Interviewer: The target is the flagellar protein FliJ from Laceyella: MFTHRFEQEILLIQRDIQDCERQIAFHQDEMQRAHRHGETEIERFHRQEQLRWERKLRECTRDLIQAEQRLELAKQEEAAFLARNSDARQAGRSRNTWS

The starting antibody Fv, with heavy (HC) and light (LC) chains each numbered sequentially, is: VH: QVQLVQSGAEVKKPGSSVKVSCKASGGSFSKLPIGWVRQAPGQGLEWVGSVLPLVSITNYARKFQGRVTITADKSSNIAYMELTSLRFEDTAVYYCARYYDPGSEDPDAPFSYYLDVWGQGTTVTVSS VL: QSALTQPPSASGSPGQSVTISCTGTYNDIGYSNYVSWYQQHAGKVPKLMIFEVNKRPSGVPDRFSGSKSGNTASLTVSGLQAEDEADYYCSSSGGSQWSVVFGGGTKLTVL

Modelled complex:
Amino acid sequence: MFTHRFEQEILLIQRDIQDCERQIAFHQDEMQRAHRHGETEIERFHRQEQLRWERKLRECTRDLIQAEQRLELAKQEEAAFLARNSDARQAGRSRNTWS
Amino acid sequence: QVQLVQSGAEVKKPGSSVKVSCKASGGSFSKLPIGWVRQAPGQGLEWVGSVLPLVSITNYARKFQGRVTITADKSSNIAYMELTSLRFEDTAVYYCARYYDPGSEDPDAPFSYYLDVWGQGTTVTVSS
Amino acid sequence: QSALTQPPSASGSPGQSVTISCTGTYNDIGYSNYVSWYQQHAGKVPKLMIFEVNKRPSGVPDRFSGSKSGNTASLTVSGLQAEDEADYYCSSSGGSQWSVVFGGGTKLTVL
């Protein structure tokens, strides 16, 4: 159907979002641990990684919004196709032989 | 200007469920997250969870995980918060609120964690 | 219990300055730039007064200011006016997308 590949794209983006959330949580925990142990360079690394993953999560969220909009357009195109094929089949049924 | 209008007060028995609605008017609902915050009588503010209505991404406070479901209907611009297995301590005013979006000013900005437009609140009373 | 600790009350006379503290952890306040402050008048909904530690939304007077040092954020209200009497809540990131934690609130009284 018209929508299947868009639904698959959405599932992949949703998994990417979950991965980003796990990375943010991981780096936050590591940053806190490094802070408790006075490991300043390790702390700074994890802070930078947390911010990077937050930006990535924002990008994935924007991609998901766009993918949902494409799916909605594909659903509208599918409905229009089915309506046109129904009209064509009905119009041809009374006058023409179709095989 | 976006306004958030919530459903009316509810009185519920322990063990039951409540579903509060939050409708956006005067603007688009679809690109901005909606958060839910509650306030028990004489108590402070407590974050319950959030939803991004267009794509139904949700996040819940750990305290409410398993009892709360936050949904959105993007065609009607309504968000919902449902809380199940109600207890006396769930008695509170429940607010919906919109997160401020710095992305309209800086598309590379990180997340907003602050709530700039608030609904009027919905009082939920759990009483036997 | 709230993750952020505020004094339960504060007071000042008109024209004076009052500072309300908000103490959290390293992740809540010390490292975070997502500290916010909300004002709530009795019977009213909260209003955002400060975001990103020290920024003011449009329409919020510059006598409201924010800062932080270590694990403590501060809201300062200068030139105190009667209408500043309200409850004030700090907040910060809860660590995940759109997750928020609040302080317990401070009742500000104008004498």
């Amino acid at each position: 159907m018209f929508t299947h590949r868009f639904e698959q794209e959405i599932l992949l983006i949703q998994r990417d979002i979950q991965d980003c959330e796990r990375q943010i949580a991981f780096h936050q925990d590591e940053m806190q641990r490094a802070h408790r142990h006075g490991e300043t360079e390790i702390e700074r690394f994890h802070r930078q990684e947390q911010l990077r993953w937050e930006r990535k999560l924002r990008e994935c969220t924007r991609d998901l919004i766009q993918a949902e909009q494409r799916l909605e357009l594909a659903k509208q195109e599918e409905a229009a196709f089915l309506a046109r094929n129904s009209d064509a089949r009905q119009a041809g049924r009374s006058r023409n032989t179709w095989s | 200007q976006v306004q958030l209008v919530q459903s009316g007060a509810e009185v519920k028995k322990p063990g039951s469920s409540v579903k509060v609605s939050c409708k956006a008017s005067g603007g688009s609902f679809s690109k901005l997250p909606i958060g839910w915050v509650r306030q028990a009588p004489g108590q402070g503010l407590e974050w319950v969870g959030s939803v991004l209505p267009l794509v139904s991404i949700t996040n819940y406070a750990r305290k409410f995980q398993g009892r709360v479901t936050i949904t959105a209907d993007k065609s009607s611009n309504i968000a919902y918060m449902e809380l199940t297995s109600l207890r006396f301590e769930d008695t509170a005013v429940y607010y919906c609120a919109r997160y401020y979006d710095p992305g309209s000013e800086d598309p590379d900005a990180p997340f907003s964690y602050y709530l700039d437009v608030w609904g009027q609140g919905t009082t939920v009373t759990v009483s036997s | 219990q709230s993750a952020l600790t505020q004094p339960p009350s504060a007071s000042g006379s008109p024209g004076q300055s009052v500072t309300i503290s908000c103490t959290g952890t390293y992740n809540d306040i010390g490292y975070s730039n997502y500290v916010s402050w909300y004002q709530q008048h009795a019977g009213k909904v909260p209003k955002l007064m400060i975001f990103e530690v020290n920024k003011r939304p449009s329409g919020v007077p510059d006598r409201f200011s924010g800062s932080k040092s270590g694990n403590t954020a501060s809201l300062t209200v200068s030139g105190l006016q009667a209408e500043d009497e309200a409850d004030y809540y700090c907040s910060s990131s809860g660590g995940s997308q759109w997750s928020v934690v609040f302080g317990g609130g401070t009742k500000l009284t104008v004498l």

Designer: All structures and binding changes here are computed predictions, not measurements.

Interviewer: The first trial is HC I57→V + LC Y31→Q. The isoleucine touches target L64, while the tyrosine rests against target M31 and hydrogen-bonds to R47. Where does the variant land relative to the start?

Designer: Below it, as predicted, with no reliable pose. Shrinking either side chain may cost packing.

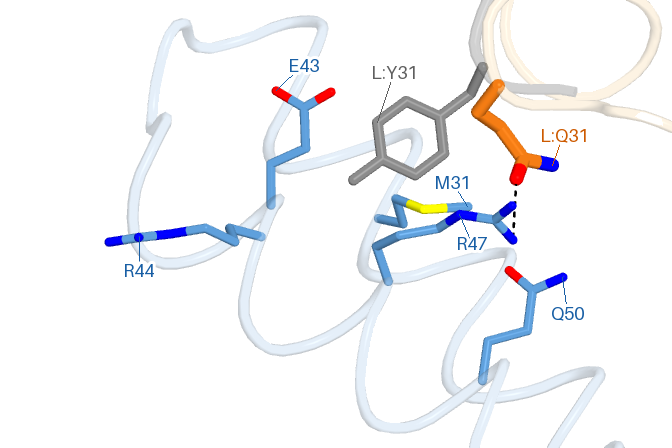
LC Y31→Q, with the old side chain gray, the new one orange and target residues, including M31 and R47, blue. These views use one predicted model apiece and draw its polar contacts as dashes; the text goes by what most predictions agree on, which may be fewer bonds.

Interviewer: LC Y34 only grazes target E54. With HC I57→V + LC Y34→M, would binding suffer?

Designer: Yes, predicted binding suffers, and the pose is uncertain. The valine is common to both setbacks, but is not tested alone.

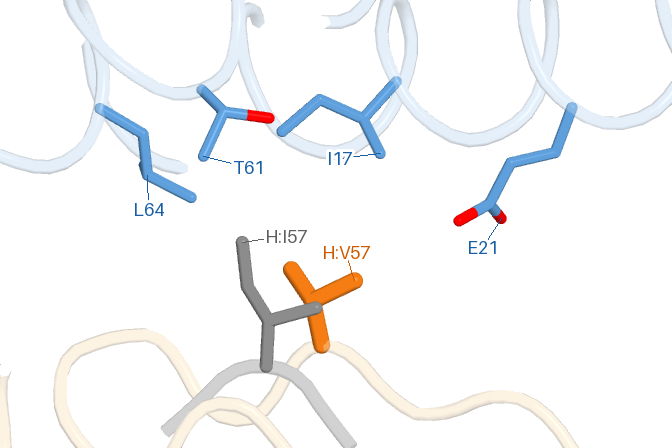
HC I57→V near target I17, E21, T61 and L64.

Interviewer: HC V55 sits against target L64, I65 and E68, and HC G103 has no steady contact. Does HC V55→F + HC G103→D bind more tightly?

Designer: No, modelled binding is weaker, with no dependable pose. Phenylalanine may crowd that patch, or aspartate may disturb CDR-H3.

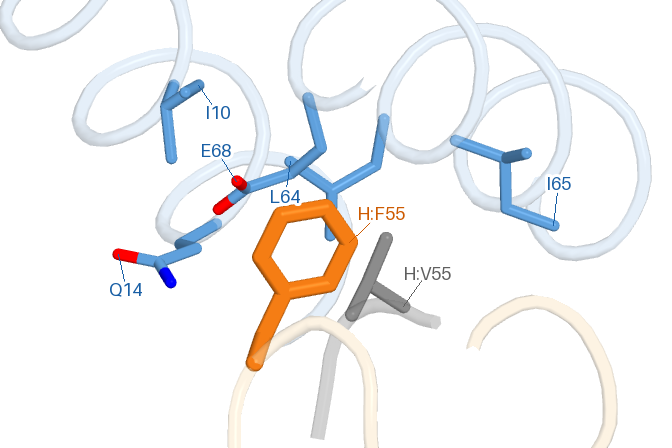
HC V55→F near target L64, I65 and E68.

Interviewer: HC G103→L + HC P107→S changes two CDR-H3 residues without lasting target contacts. Is the binder less sticky?

Designer: No, it is predicted to be about equally sticky. Neither new residue engages the target steadily, and the start remains the running best.

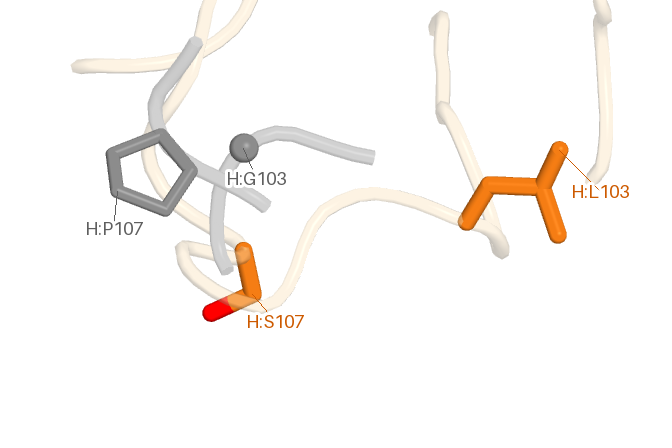
HC G103→L + HC P107→S, with the old binder laid onto the new pose and no target residue close enough to draw.

Interviewer: HC F111 lies against target L57 and R58. LC Y26 touches target M31, Q32 and H35 and hydrogen-bonds to E43. Does HC F111→L + LC Y26→E bind more tightly or more loosely?

Designer: More loosely, in the prediction, and no clear pose emerges. Losing either ring could cost packing, and the glutamate might repel target E43.

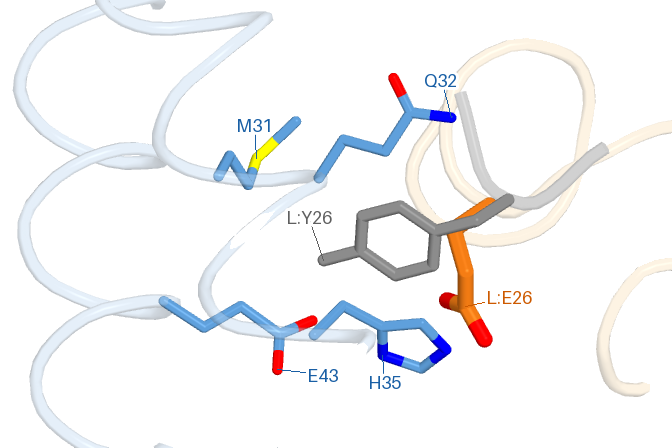
LC Y26→E laid onto the earlier pose, beside target M31, Q32, H35 and E43.

Interviewer: HC F111→L + LC Y34→F instead removes the hydroxyl from the tyrosine near target E54. Does that bind more tightly than the running best?

Designer: No, it is expected to bind less tightly, again without a trustworthy pose. The shared leucine suggests that HC 111 prefers a ring, though both partner substitutions could contribute.

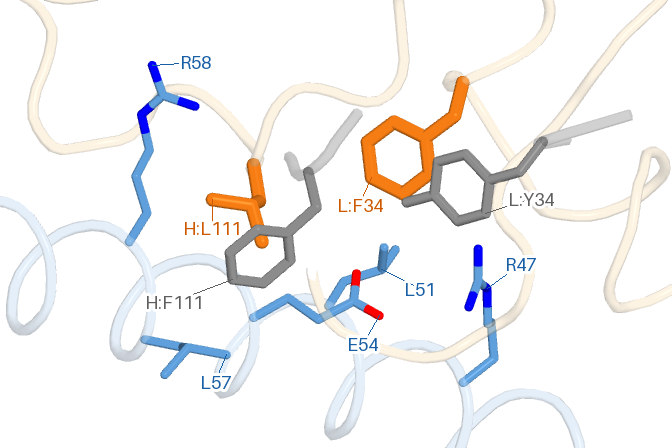
HC F111→L + LC Y34→F near target E54, L57 and R58.

Interviewer: HC Y99→V + HC F111→Y changes a residue with no steady contact and adds a hydroxyl to the ring on target L57 and R58. Where does it land?

Designer: Above the running best in predicted binding, so both substitutions carry forward. HC Y111 meets target E54 and R58, while HC V99 makes no steady contact. HC D108 gains a salt bridge to target R55, HC K74 loses its bridge to target E68, and LC Y31 stops packing against target R47. Neither substitution can take sole credit.

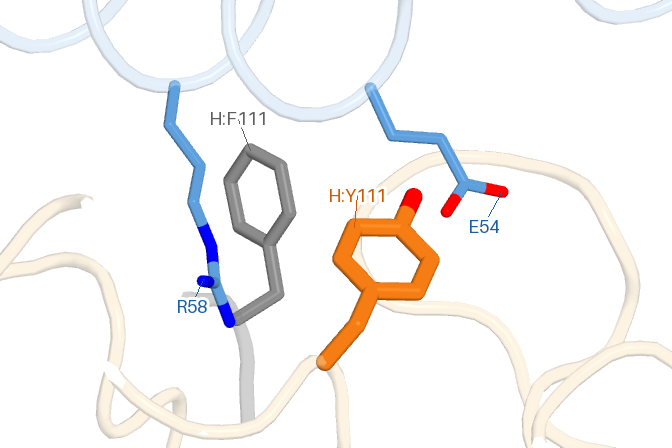
HC F111→Y beside target E54 and R58, with the old binder laid onto the new pose.

Interviewer: HC G103 now brushes target R58. Would binding suffer with HC G103→L alone?

Designer: Yes, computed binding suffers, and the pose is unresolved. Leucine is tolerated in the starting design alongside HC P107→S, so its cost probably depends on how the surrounding loop sits.

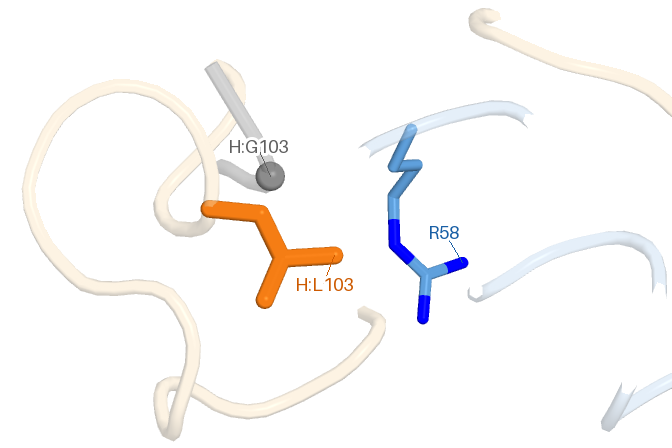
HC G103→L near target R58.

Interviewer: HC I57→L reshapes the CDR-H2 side chain that starts out against target L64. Is binding tighter?

Designer: Yes, it is predicted to be tighter, and this becomes the running best. The pose shifts, and the leucine meets target I17 and T61. HC R62 gains a salt bridge to target D29, while HC P107 packs against target R62 and HC Y111 against target R55. Moving the side chain's branch outward may let the antibody settle more snugly.

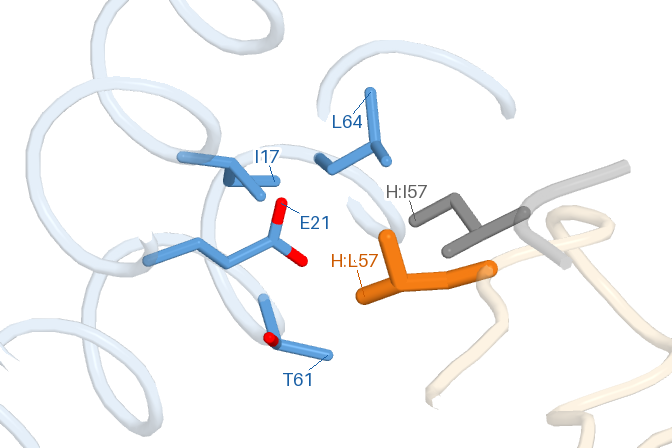
HC I57→L among target I17, E21, T61 and L64.

Interviewer: HC G103→E puts an acid where glycine skims target R58. Is the binder less sticky?

Designer: Yes, far less sticky by prediction. There is no reliable pose to explain it. Despite the nearby positive charge, the loop may now need glycine's small size or flexibility.

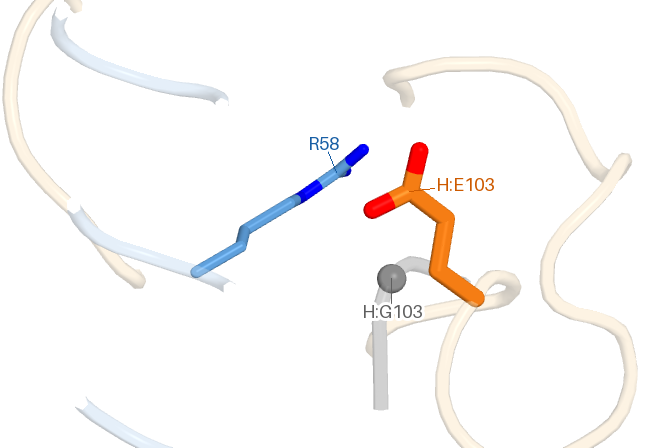
HC G103→E laid onto the earlier pose, near target R58.

Interviewer: HC V55 still touches target L64, I65 and E68. LC Y31 contacts target Q28 and M31, with a hydrogen bond to Q32 and a backbone one to R47. Is HC V55→I + LC Y31→R tighter or looser?

Designer: Far looser, as modelled, with no settled pose. Isoleucine might crowd its patch, or arginine might be repelled by target R47.

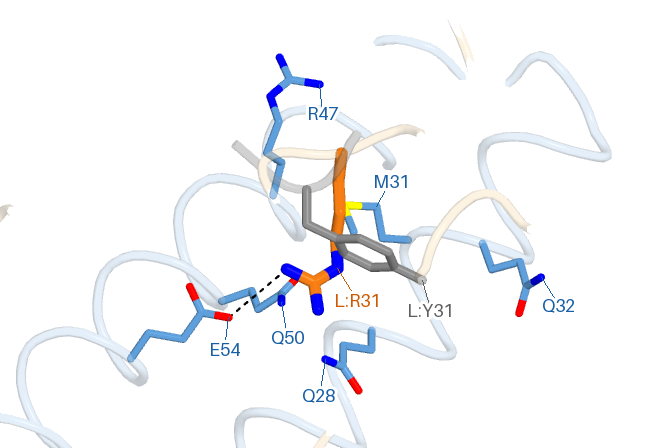
LC Y31→R near target Q28, M31, Q32 and R47.

Interviewer: HC A109 makes a backbone hydrogen bond to target R58. LC Q97 touches target L57 and T61, hydrogen-bonding to the latter. Does HC A109→G + LC Q97→L bind more tightly?

Designer: No, predicted binding is weaker. Glycine keeps the backbone bond, but leucine retains only target L57. Elsewhere, HC L54 and HC K74 pick up target E68, while HC V55 loses target I65, HC R62 loses its salt bridge, and HC Y111 loses a hydrogen bond to the backbone of target R55. The missing bond to target T61 is a plausible cause, as is a floppier CDR-H3.

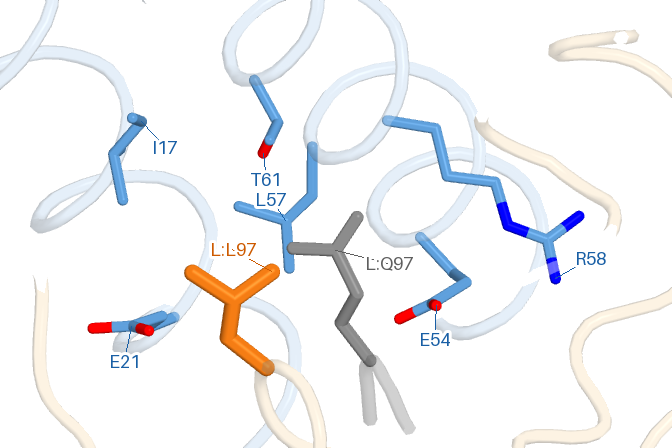
LC Q97→L near target L57, R58 and T61.

Interviewer: HC G103→Y + LC Y26→L replaces the glycine near target R58 and the ring against target M31, Q32 and H35. Where does it land?

Designer: Far below the running best, the prediction says. In a different pose, HC Y103 makes a backbone hydrogen bond to target R52, and LC L26 has no stable contact. Either added bulk or the lost ring could displace the antibody.

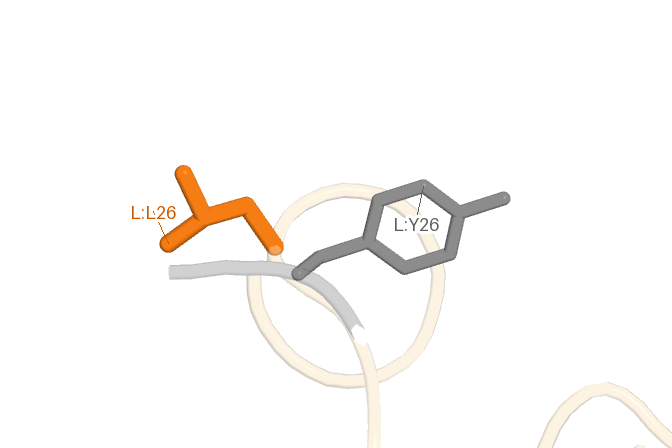
LC Y26→L, with the old binder laid onto the new pose and no target residue close enough to draw.

Interviewer: Would binding suffer with HC L57→Y, at the leucine touching target I17 and T61?

Designer: Yes, computed binding suffers greatly, and no convincing pose remains. Tyrosine is probably too large for a site that suits leucine.

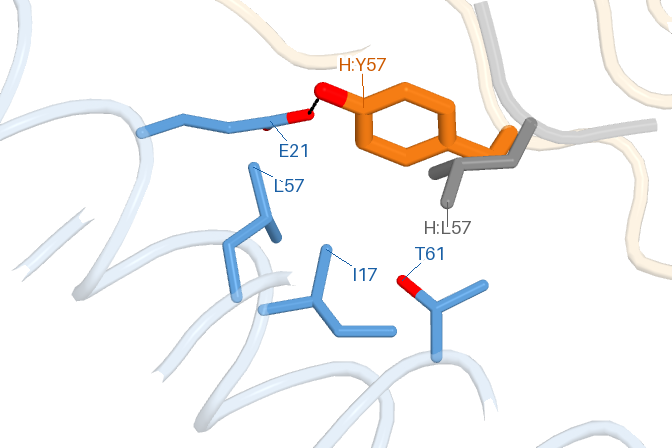
HC L57→Y near target I17, E21, L57 and T61.

Interviewer: HC P107 touches target R62 and makes a backbone hydrogen bond to R58. HC Y111 contacts target L51, E54, R55 and R58, hydrogen-bonding to the R55 backbone. Does HC P107→S + HC Y111→F bind more tightly?

Designer: Yes, it is predicted to, and both are kept. Serine preserves the backbone bond but lets go of target R62, and phenylalanine keeps target L51, E54 and R58. LC S32 gains target L51, while LC T25, D28 and Y31 lose contacts with target H35, R47 and Q28, respectively. The hydroxyl seems dispensable, but these contacts do not readily explain the gain.

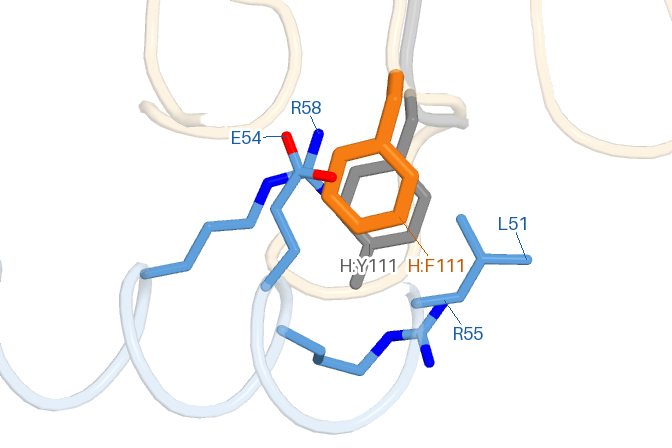
HC Y111→F among target L51, E54, R55 and R58.

Interviewer: Which design is best overall?

Designer: The one carrying HC I57→L + HC Y99→V + HC P107→S, with HC 111 back to phenylalanine: VH: QVQLVQSGAEVKKPGSSVKVSCKASGGSFSKLPIGWVRQAPGQGLEWVGSVLPLVSLTNYARKFQGRVTITADKSSNIAYMELTSLRFEDTAVYYCARVYDPGSEDSDAPFSYYLDVWGQGTTVTVSS VL: QSALTQPPSASGSPGQSVTISCTGTYNDIGYSNYVSWYQQHAGKVPKLMIFEVNKRPSGVPDRFSGSKSGNTASLTVSGLQAEDEADYYCSSSGGSQWSVVFGGGTKLTVL

Its predicted binding is far better than the start's, with moderate confidence in the interface.

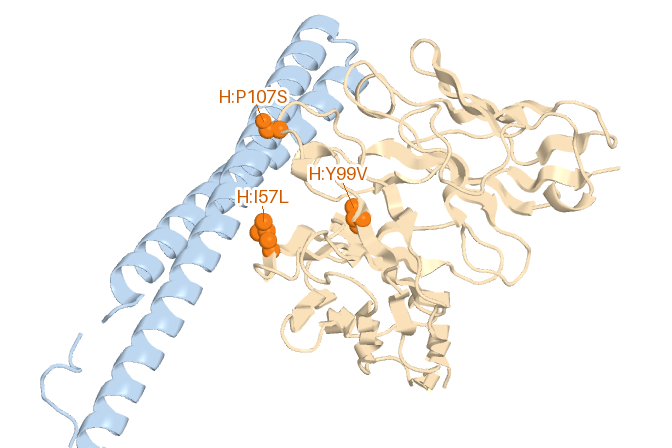
The final complex, with the target pale blue, the binder pale orange and side chains that differ from the start as orange spheres.

Interviewer: What does this target want from a binder?

Designer: The predictions favor aliphatic CDR-H2 side chains along its helices: HC L52, L54 and V55 around target I65, and leucine at HC 57 against target I17, the only gain traced to a single substitution. They favor a ring at HC 111 beside target L51, E54 and R58, with backbone hydrogen bonds from HC S107, A109 and P110 to that arginine. Polar partners complete the interface: HC R62 with target D29, HC Y113 with target E54, and LC Q97 with target T61.

They disfavor tyrosine at HC 57, and leucine or glutamate at HC 103 once it lies near the target. Less certainly, because the evidence comes from paired substitutions, they argue against enlarging HC V55, shrinking HC 57 to valine, or replacing LC Y26, Y31, Y34 or Q97.